# Substitutions in a nanobody against the acyl carrier protein TtuC

A glutamate near the amino terminus stood out on TtuC, an acyl carrier protein from *Teredinibacter turnerae*: the starting nanobody's CDR2 loop surrounded it with polar, charged and aromatic side chains. The site extended from there across a helix and the loop that follows it.

Target sequence: MTTVETLEPTITAEDVQQWLAEYIADVLEISESAIDFDTPFHQFGLDSSAVVGLVADLSEWSGVAIGIKSIRKNNSIHALSQFIAAK

Starting nanobody: QVQLVESGGGSVQAGGSLRLSCVASGDTDSINIVGWFRQAPGKEREGVAALNRARGKTYYADSVKGRFTVSLDNAKNTVYLQMNSLKPEDTALYYCAARVLIRSSGGEVTFEDYWGQGTQVTVSA

Every structure and every shift in binding described here came from computation, not experiment. Residues are numbered sequentially along each chain, without an antibody numbering scheme. All substitutions were in the binder, and each trial was built on and compared with the best design so far, initially the starting nanobody.

## Trial 1: Tyr59→Phe and Phe111→Met

With Tyr59→Phe and Phe111→Met, predicted affinity decreased sharply. Tyr59 in CDR2 had rested against target Leu7, Glu8 and Pro9, while Phe111 in CDR3 had covered target Gly63, Val64 and Ala65. The variant could not be placed reliably, so either the missing hydroxyl at 59 or the missing ring at 111 could have been responsible.

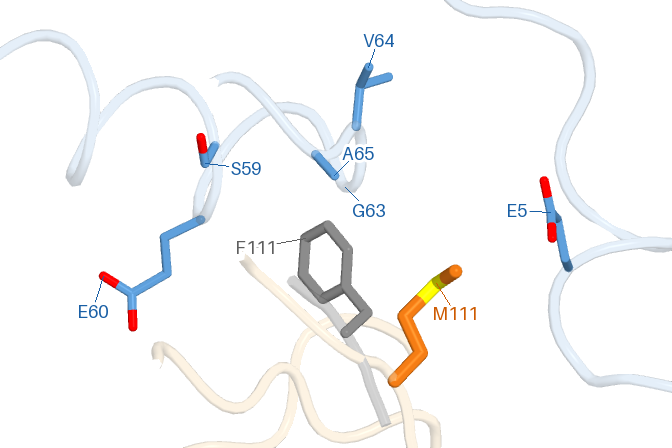
Phe111→Met near target Gly63, Val64 and Ala65, with the old side chain gray, the new one orange and target residues blue. Each close-up shows one of several predicted models, with close polar atoms joined by dashes; some don't hold up in repeat predictions, and the text doesn't count them.

## Trial 2: Asn32→Ser and Glu108→Lys

Asn32→Ser and Glu108→Lys were predicted to weaken binding greatly. Asn32 in CDR1 had hydrogen-bonded to the backbone of target Glu60, and Glu108 in CDR3 had only grazed target Gly67. Serine may have been too short for that bond, but without a dependable model the charge reversal remained a suspect too.

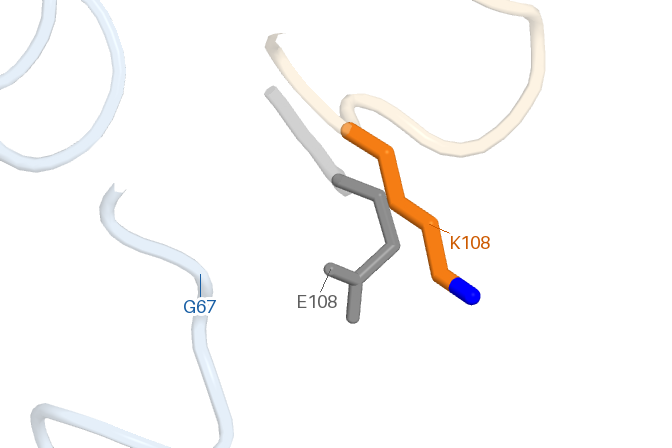
Glu108→Lys beside target Gly67.

## Trial 3: Tyr59→Phe and Phe111→Trp

Pairing Tyr59→Phe with Phe111→Trp made the modelled interface deteriorate severely, leaving its geometry uncertain. Tryptophan kept an aromatic face but may have been too bulky for the target's Gly63–Ala65 loop. The hydroxyl lost from binder Tyr59, as in trial 1, could equally explain the result.

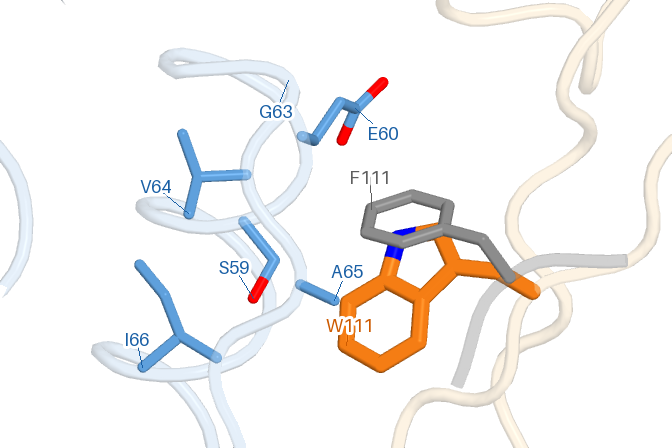
Phe111→Trp with target Gly63, Val64, Ala65 and Ile66.

## Trial 4: Gly107→Tyr and Phe111→Tyr

Gly107→Tyr and Phe111→Tyr, both in CDR3, decreased predicted affinity. Gly107 had lain at the fringe of target Val55, Gly67 and Ile68, and the new contacts were unresolved. A large ring at 107 might have crowded that surface, or the added hydroxyl at 111 might have lacked a partner.

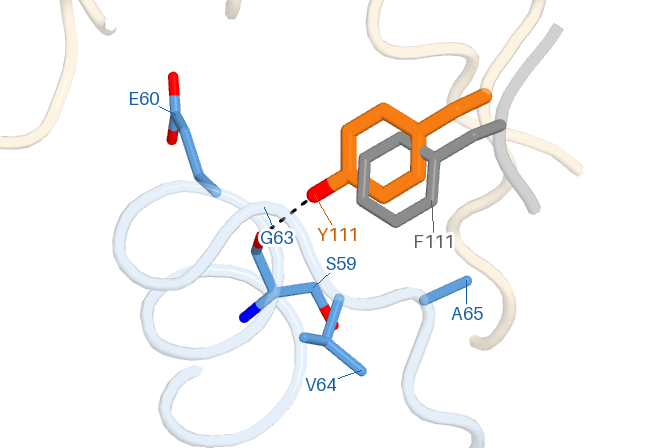
Phe111→Tyr near target Ser59, Glu60 and the Gly63–Ala65 loop.

## Trial 5: Phe111→Ile and Asp113→Tyr

The CDR3 substitutions Phe111→Ile and Asp113→Tyr were predicted to weaken binding. Asp113 had leaned on target Val4, and no trustworthy arrangement emerged for the variant. Branched isoleucine may have fitted the target's Gly63–Ala65 loop less well than a flat ring, although the bulk added at 113 could also have interfered.

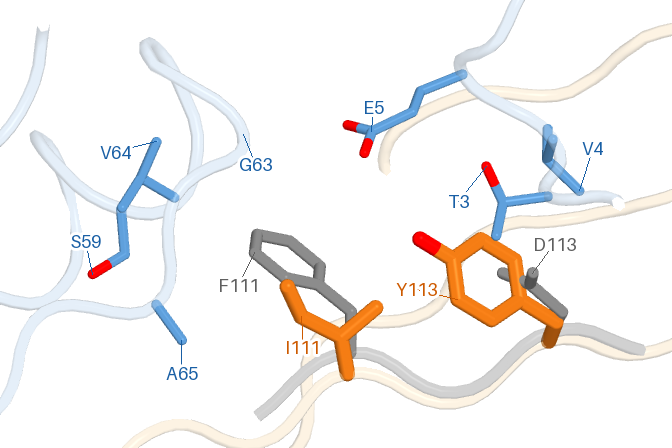
Phe111→Ile and Asp113→Tyr, laid onto the earlier design's pose, near target Val4 and Gly63–Ala65.

## Trial 6: Ala97→Trp and Phe111→Met

A large decrease in predicted affinity followed Ala97→Trp and Phe111→Met. Ala97, at the base of CDR3, had made glancing contact with target Val4 and may have had little room to grow. The binder's placement became doubtful, as in trial 1, which also put methionine at 111.

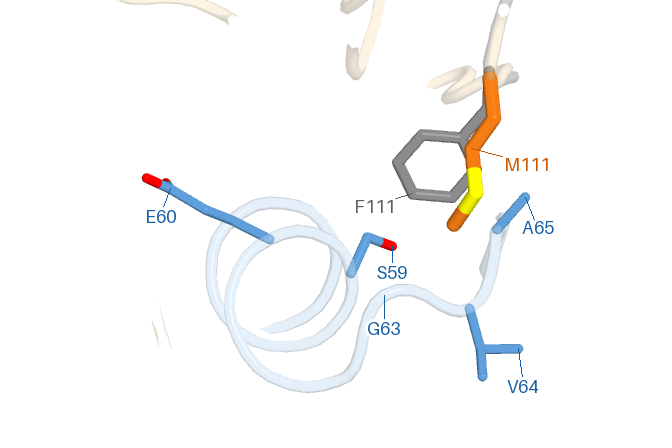
Phe111→Met beside target Ser59, Glu60 and Gly63–Ala65.

## Trial 7: Tyr59→Pro, Ala98→Val and Arg99→Pro

Under Tyr59→Pro, Ala98→Val and Arg99→Pro, the modelled interface deteriorated greatly. In CDR3, Ala98 had skimmed target Val4, while Arg99 had packed against it and formed a salt bridge with target Glu5. The prolines removed that positive charge and the ring at 59. Proline also restricts the backbone, which may help explain why no convincing complex was found.

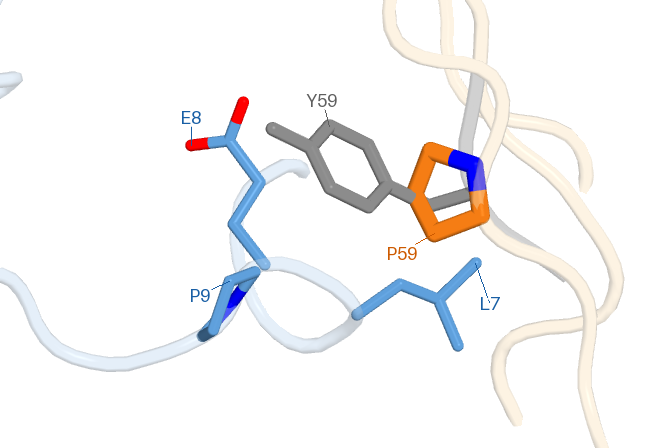
Tyr59→Pro, laid onto the earlier design's pose, with target Leu7, Glu8 and Pro9.

## Trial 8: Ile33→Val and Arg55→Gly

Ile33→Val and Arg55→Gly decreased predicted affinity steeply. Ile33 in CDR1 had touched target Val4. Arg55 in CDR2 had formed a salt bridge with target Glu8 and hydrogen bonds to the backbone of target Trp61 and Ser62. The variant's position was unclear, but glycine has no side chain to link those segments, a plausible cause of the loss.

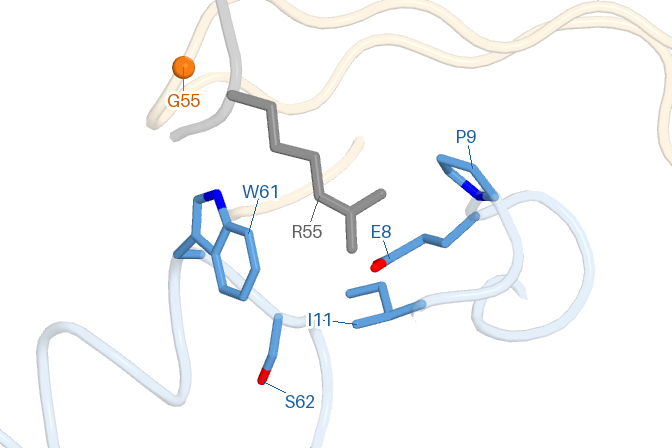
Arg55→Gly among target Glu8, Ile11, Trp61 and Ser62.

## Trial 9: Ile33→Phe and Arg55→Phe

Ile33→Phe and Arg55→Phe were predicted to weaken binding drastically, and the complex was poorly defined. Phenylalanine offers bulk, but neither a charge for target Glu8 nor donors for the target backbone. This suggested that arginine's polar tip mattered, though crowding at binder position 33 was also possible.

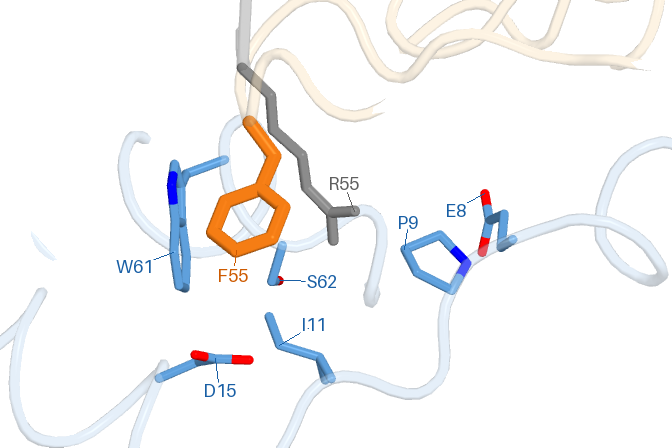
Arg55→Phe with target Glu8, Asp15, Trp61 and Ser62.

## Trial 10: Gly106→Ser and Phe111→Tyr

Gly106→Ser with Phe111→Tyr caused a large deterioration of the modelled interface. Gly106 in CDR3 had no lasting contact with the target, and the variant's contacts could not be assigned. Glycine may have permitted a loop shape that serine resisted, or tyrosine at 111, shared with trial 4, may have been the obstacle.

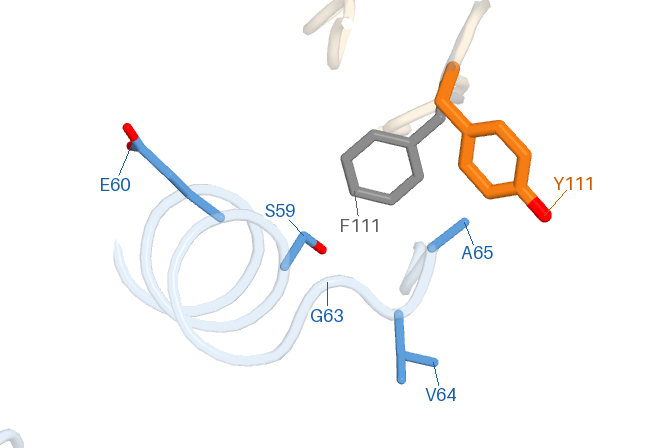
Phe111→Tyr beside target Gly63, Val64 and Ala65.

## Trial 11: Arg99→Gln and Phe111→Asp

After Arg99→Gln and Phe111→Asp, predicted affinity decreased heavily, and no reliable binding geometry remained. Glutamine could not reproduce the salt bridge to target Glu5, and aspartate replaced a nonpolar ring with a charge. Both made the binder more negative, which may have suited this acidic site poorly.

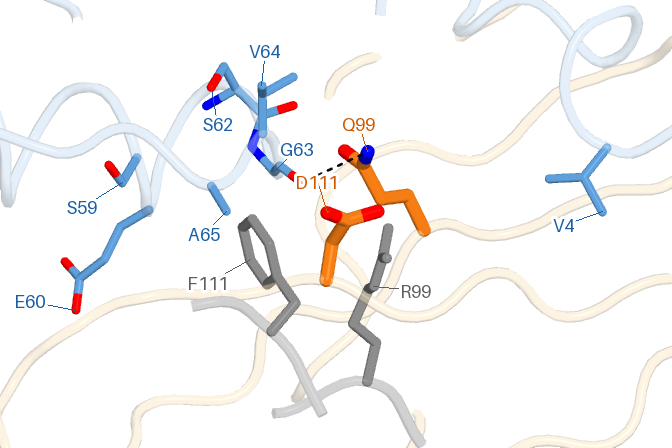
Arg99→Gln and Phe111→Asp near target Val4, Glu60 and Gly63–Ala65.

## Trial 12: Asn52→His and Asp113→Asn

Asn52→His and Asp113→Asn left predicted affinity about the same. In CDR2, histidine kept the hydrogen bond to target Glu8, shifted its packing from there to target Trp61 and bonded to that residue's backbone. Binder Arg55 also settled against target Trp61, but Asn113 only brushed target Thr3 and Val4. Gains and losses may have cancelled, and the starting nanobody remained the best design so far.

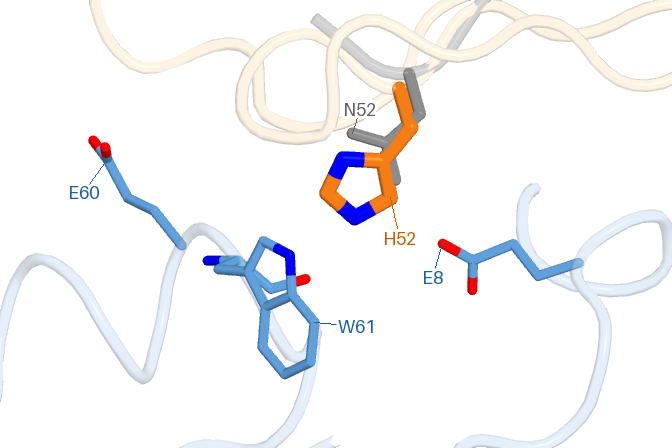
Asn52→His with target Glu8, Glu60 and Trp61.

## Trial 13: Arg99→Lys and Leu101→Met

With Arg99→Lys and Leu101→Met in CDR3, predicted affinity increased. Lysine preserved the packing against target Val4 and Glu5 and the salt bridge to the latter, adding a hydrogen bond to the backbone of target Gly63. Methionine lay against target Glu60, whereas leucine had also reached target Ser59. The new bond may have helped, but neither substitution was tested alone. Both were carried forward.

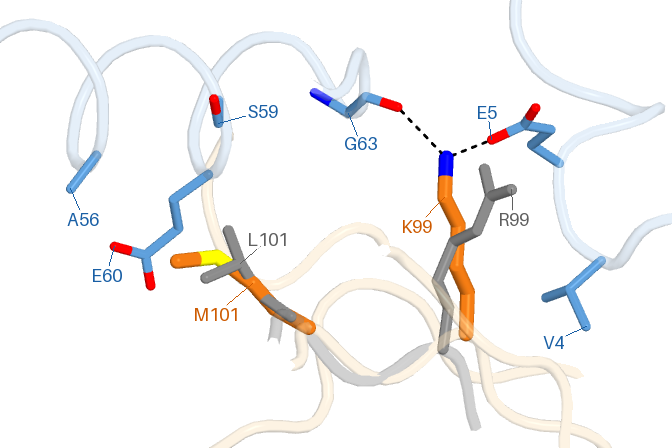
Arg99→Lys and Leu101→Met near target Val4, Glu5, Ser59, Glu60 and Gly63.

## Trial 14: Asn32→Gln, Ala50→Leu and Arg55→Val

Asn32→Gln, Ala50→Leu and Arg55→Val were predicted to weaken binding greatly, with no credible placement of the binder. Valine, like glycine and phenylalanine, could not pair with target Glu8. The longer glutamine might also have missed the backbone of target Glu60, and leucine might have crowded CDR2 where Ala50 had just reached target Leu7.

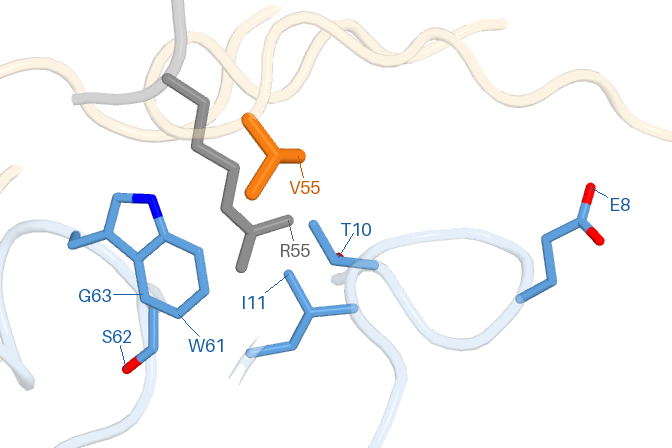
Arg55→Val among target Glu8, Ile11, Trp61 and Ser62.

## Trial 15: Lys99→Arg, Arg103→Leu and Asp113→Asn

Lys99→Arg, Arg103→Leu and Asp113→Asn made little difference to predicted affinity. Arginine at 99 lost its packing against target Val4 but retained the target Glu5 salt bridge and Gly63 hydrogen bond, so that bond was not unique to lysine. Leu103, like the arginine before it, scarcely met target Ala56, and Asn113 rested on target Thr3. Contacts gained elsewhere, including a backbone hydrogen bond between binder Gly107 and target Ile68, brought no net benefit, and the substitutions were dropped.

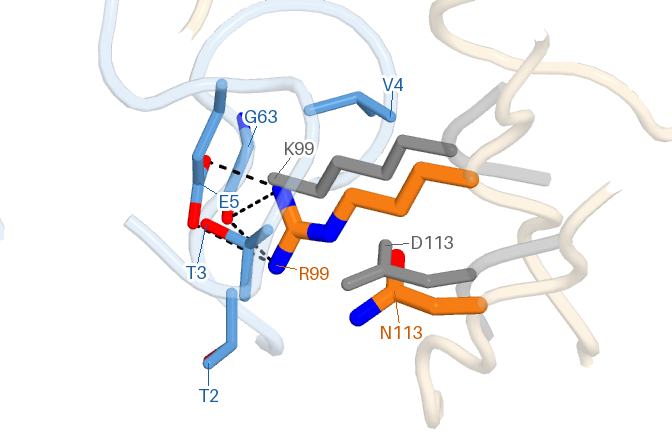
Lys99→Arg and Asp113→Asn with target Thr3, Val4, Glu5 and Gly63.

## Trial 16: Arg103→Ile, Ser104→Asp and Gly107→Ala

Arg103→Ile, Ser104→Asp and Gly107→Ala, all in CDR3, improved the modelled interface. Ile103 packed against Ala56 on the target helix, which arginine had hardly engaged. Ala107 nestled against target Ile68 and formed a backbone-to-backbone hydrogen bond with it, whereas glycine in the preceding best design had made no persistent contact. Position 104 had no steady partner before or after.

Nearby, binder Met101 reached target Ser59, and binder Glu108 packed against target Lys69 and bonded to its backbone. Binder Ile33 and Trp115 lost contact with target Glu5 and Met1, respectively. Nonpolar packing and a less flexible loop may together have seated CDR3 better. All three substitutions were kept.

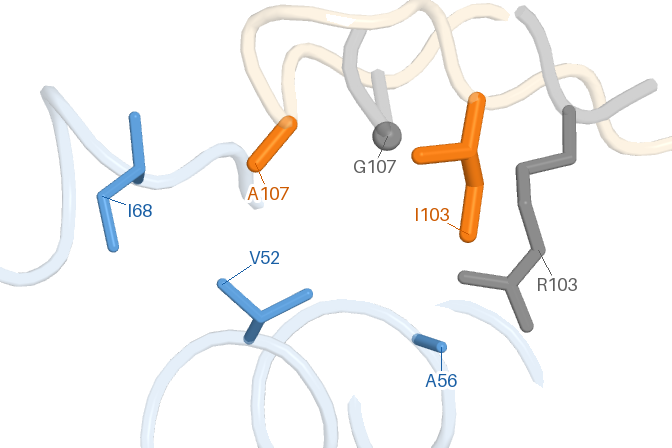
Arg103→Ile and Gly107→Ala beside target Val52, Ala56 and Ile68.

## Trial 17: Ile33→Thr and Lys57→Ser

Following Ile33→Thr and Lys57→Ser, predicted affinity was essentially unchanged. Ile33 had by now come to rest on target Thr6; threonine instead met target Val4 and hydrogen-bonded to target Glu8. Position 57 in CDR2 made no stable contact in either form. A new hydrogen bond replaces bonds to water, which may explain the lack of gain. Neither substitution was retained from this trial.

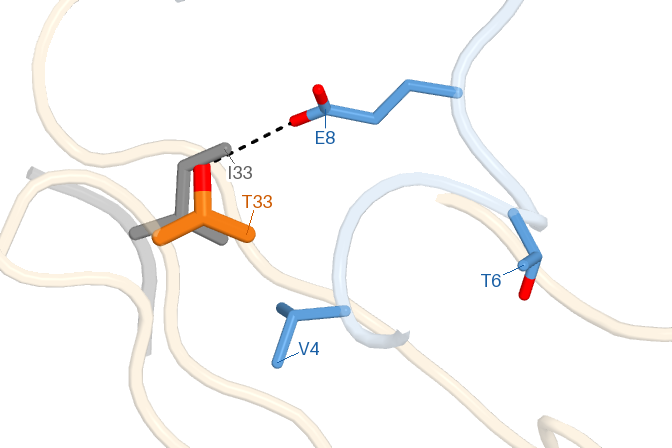
Ile33→Thr with target Val4, Thr6 and Glu8.

## Trial 18: Ile33→Thr and Gly56→Asp

Ile33→Thr and Gly56→Asp were predicted to strengthen binding. Threonine gave up isoleucine's packing against target Thr6 and only skirted target Glu8, while neither glycine nor aspartate at CDR2 position 56 held any steady contact. The contacts did not explain the gain. Comparison with trial 17 hinted at a role for Asp56, but it was never tested alone. Both substitutions were carried forward.

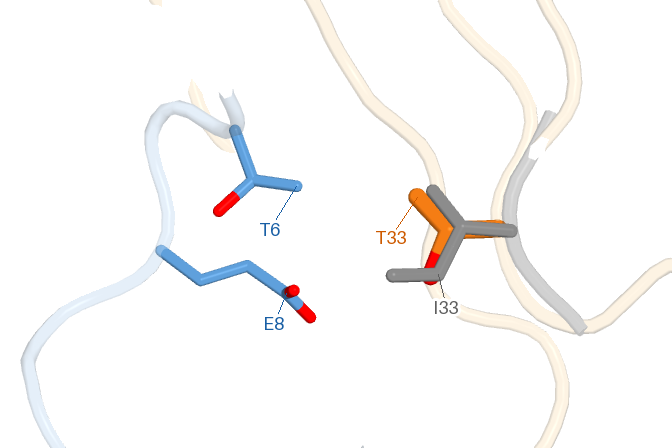
Ile33→Thr near target Thr6 and Glu8.

## The resulting design

The design from trial 18 was the best overall, combining Ile33→Thr, Gly56→Asp, Arg99→Lys, Leu101→Met, Arg103→Ile, Ser104→Asp and Gly107→Ala. Its predicted affinity was far higher than the starting nanobody's, and its interface was modelled with confidence.

Final sequence: QVQLVESGGGSVQAGGSLRLSCVASGDTDSINTVGWFRQAPGKEREGVAALNRARDKTYYADSVKGRFTVSLDNAKNTVYLQMNSLKPEDTALYYCAAKVMIIDSGAEVTFEDYWGQGTQVTVSA

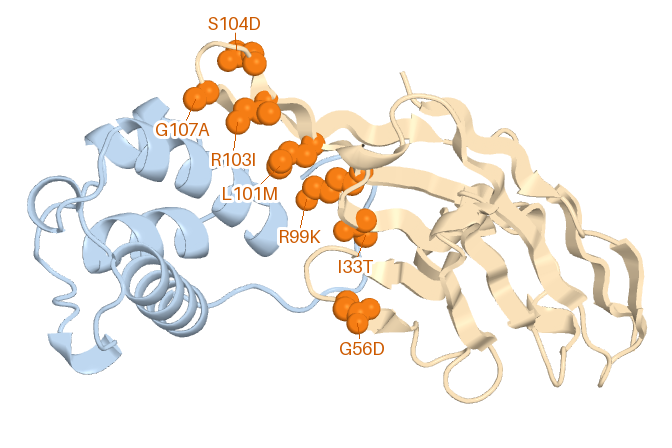
The whole final complex, with the target pale blue, the binder pale orange and the side chains that differ from the start as orange spheres.

## What TtuC wants from a binder

The predictions favored polar partners around target Glu8: a salt bridge from binder Arg55, which also bonded to the backbone of target Trp61 and Ser62, and a hydrogen bond from binder Asn52, where histidine was tolerated. Around these, binder Tyr59 covered target Leu7 to Pro9, framework Phe37 met target Val4, and binder Asn32 bonded to the backbone of target Glu60.

In CDR3, they favored phenylalanine at 111 over the target's Gly63–Ala65 loop, with valine at 109 alongside. Lysine or arginine suited position 99, although the final model kept only its bond to the backbone of target Gly63 and not the salt bridge. Nonpolar Met101 and Ile103 lay along the target helix, while small Ala107 and its neighbor Glu108 bonded to the backbone of target Ile68 and Lys69. The gains arrived in combinations, including the unexplained Thr33 and Asp56 pair, so none belonged to a single substitution.

The predictions disfavored every variant that replaced binder Asn32, Arg55, Tyr59 or Phe111, or removed the positive charge at 99. Other substitutions always accompanied those changes, but the pattern favored preserving these side chains and refining the packing around them.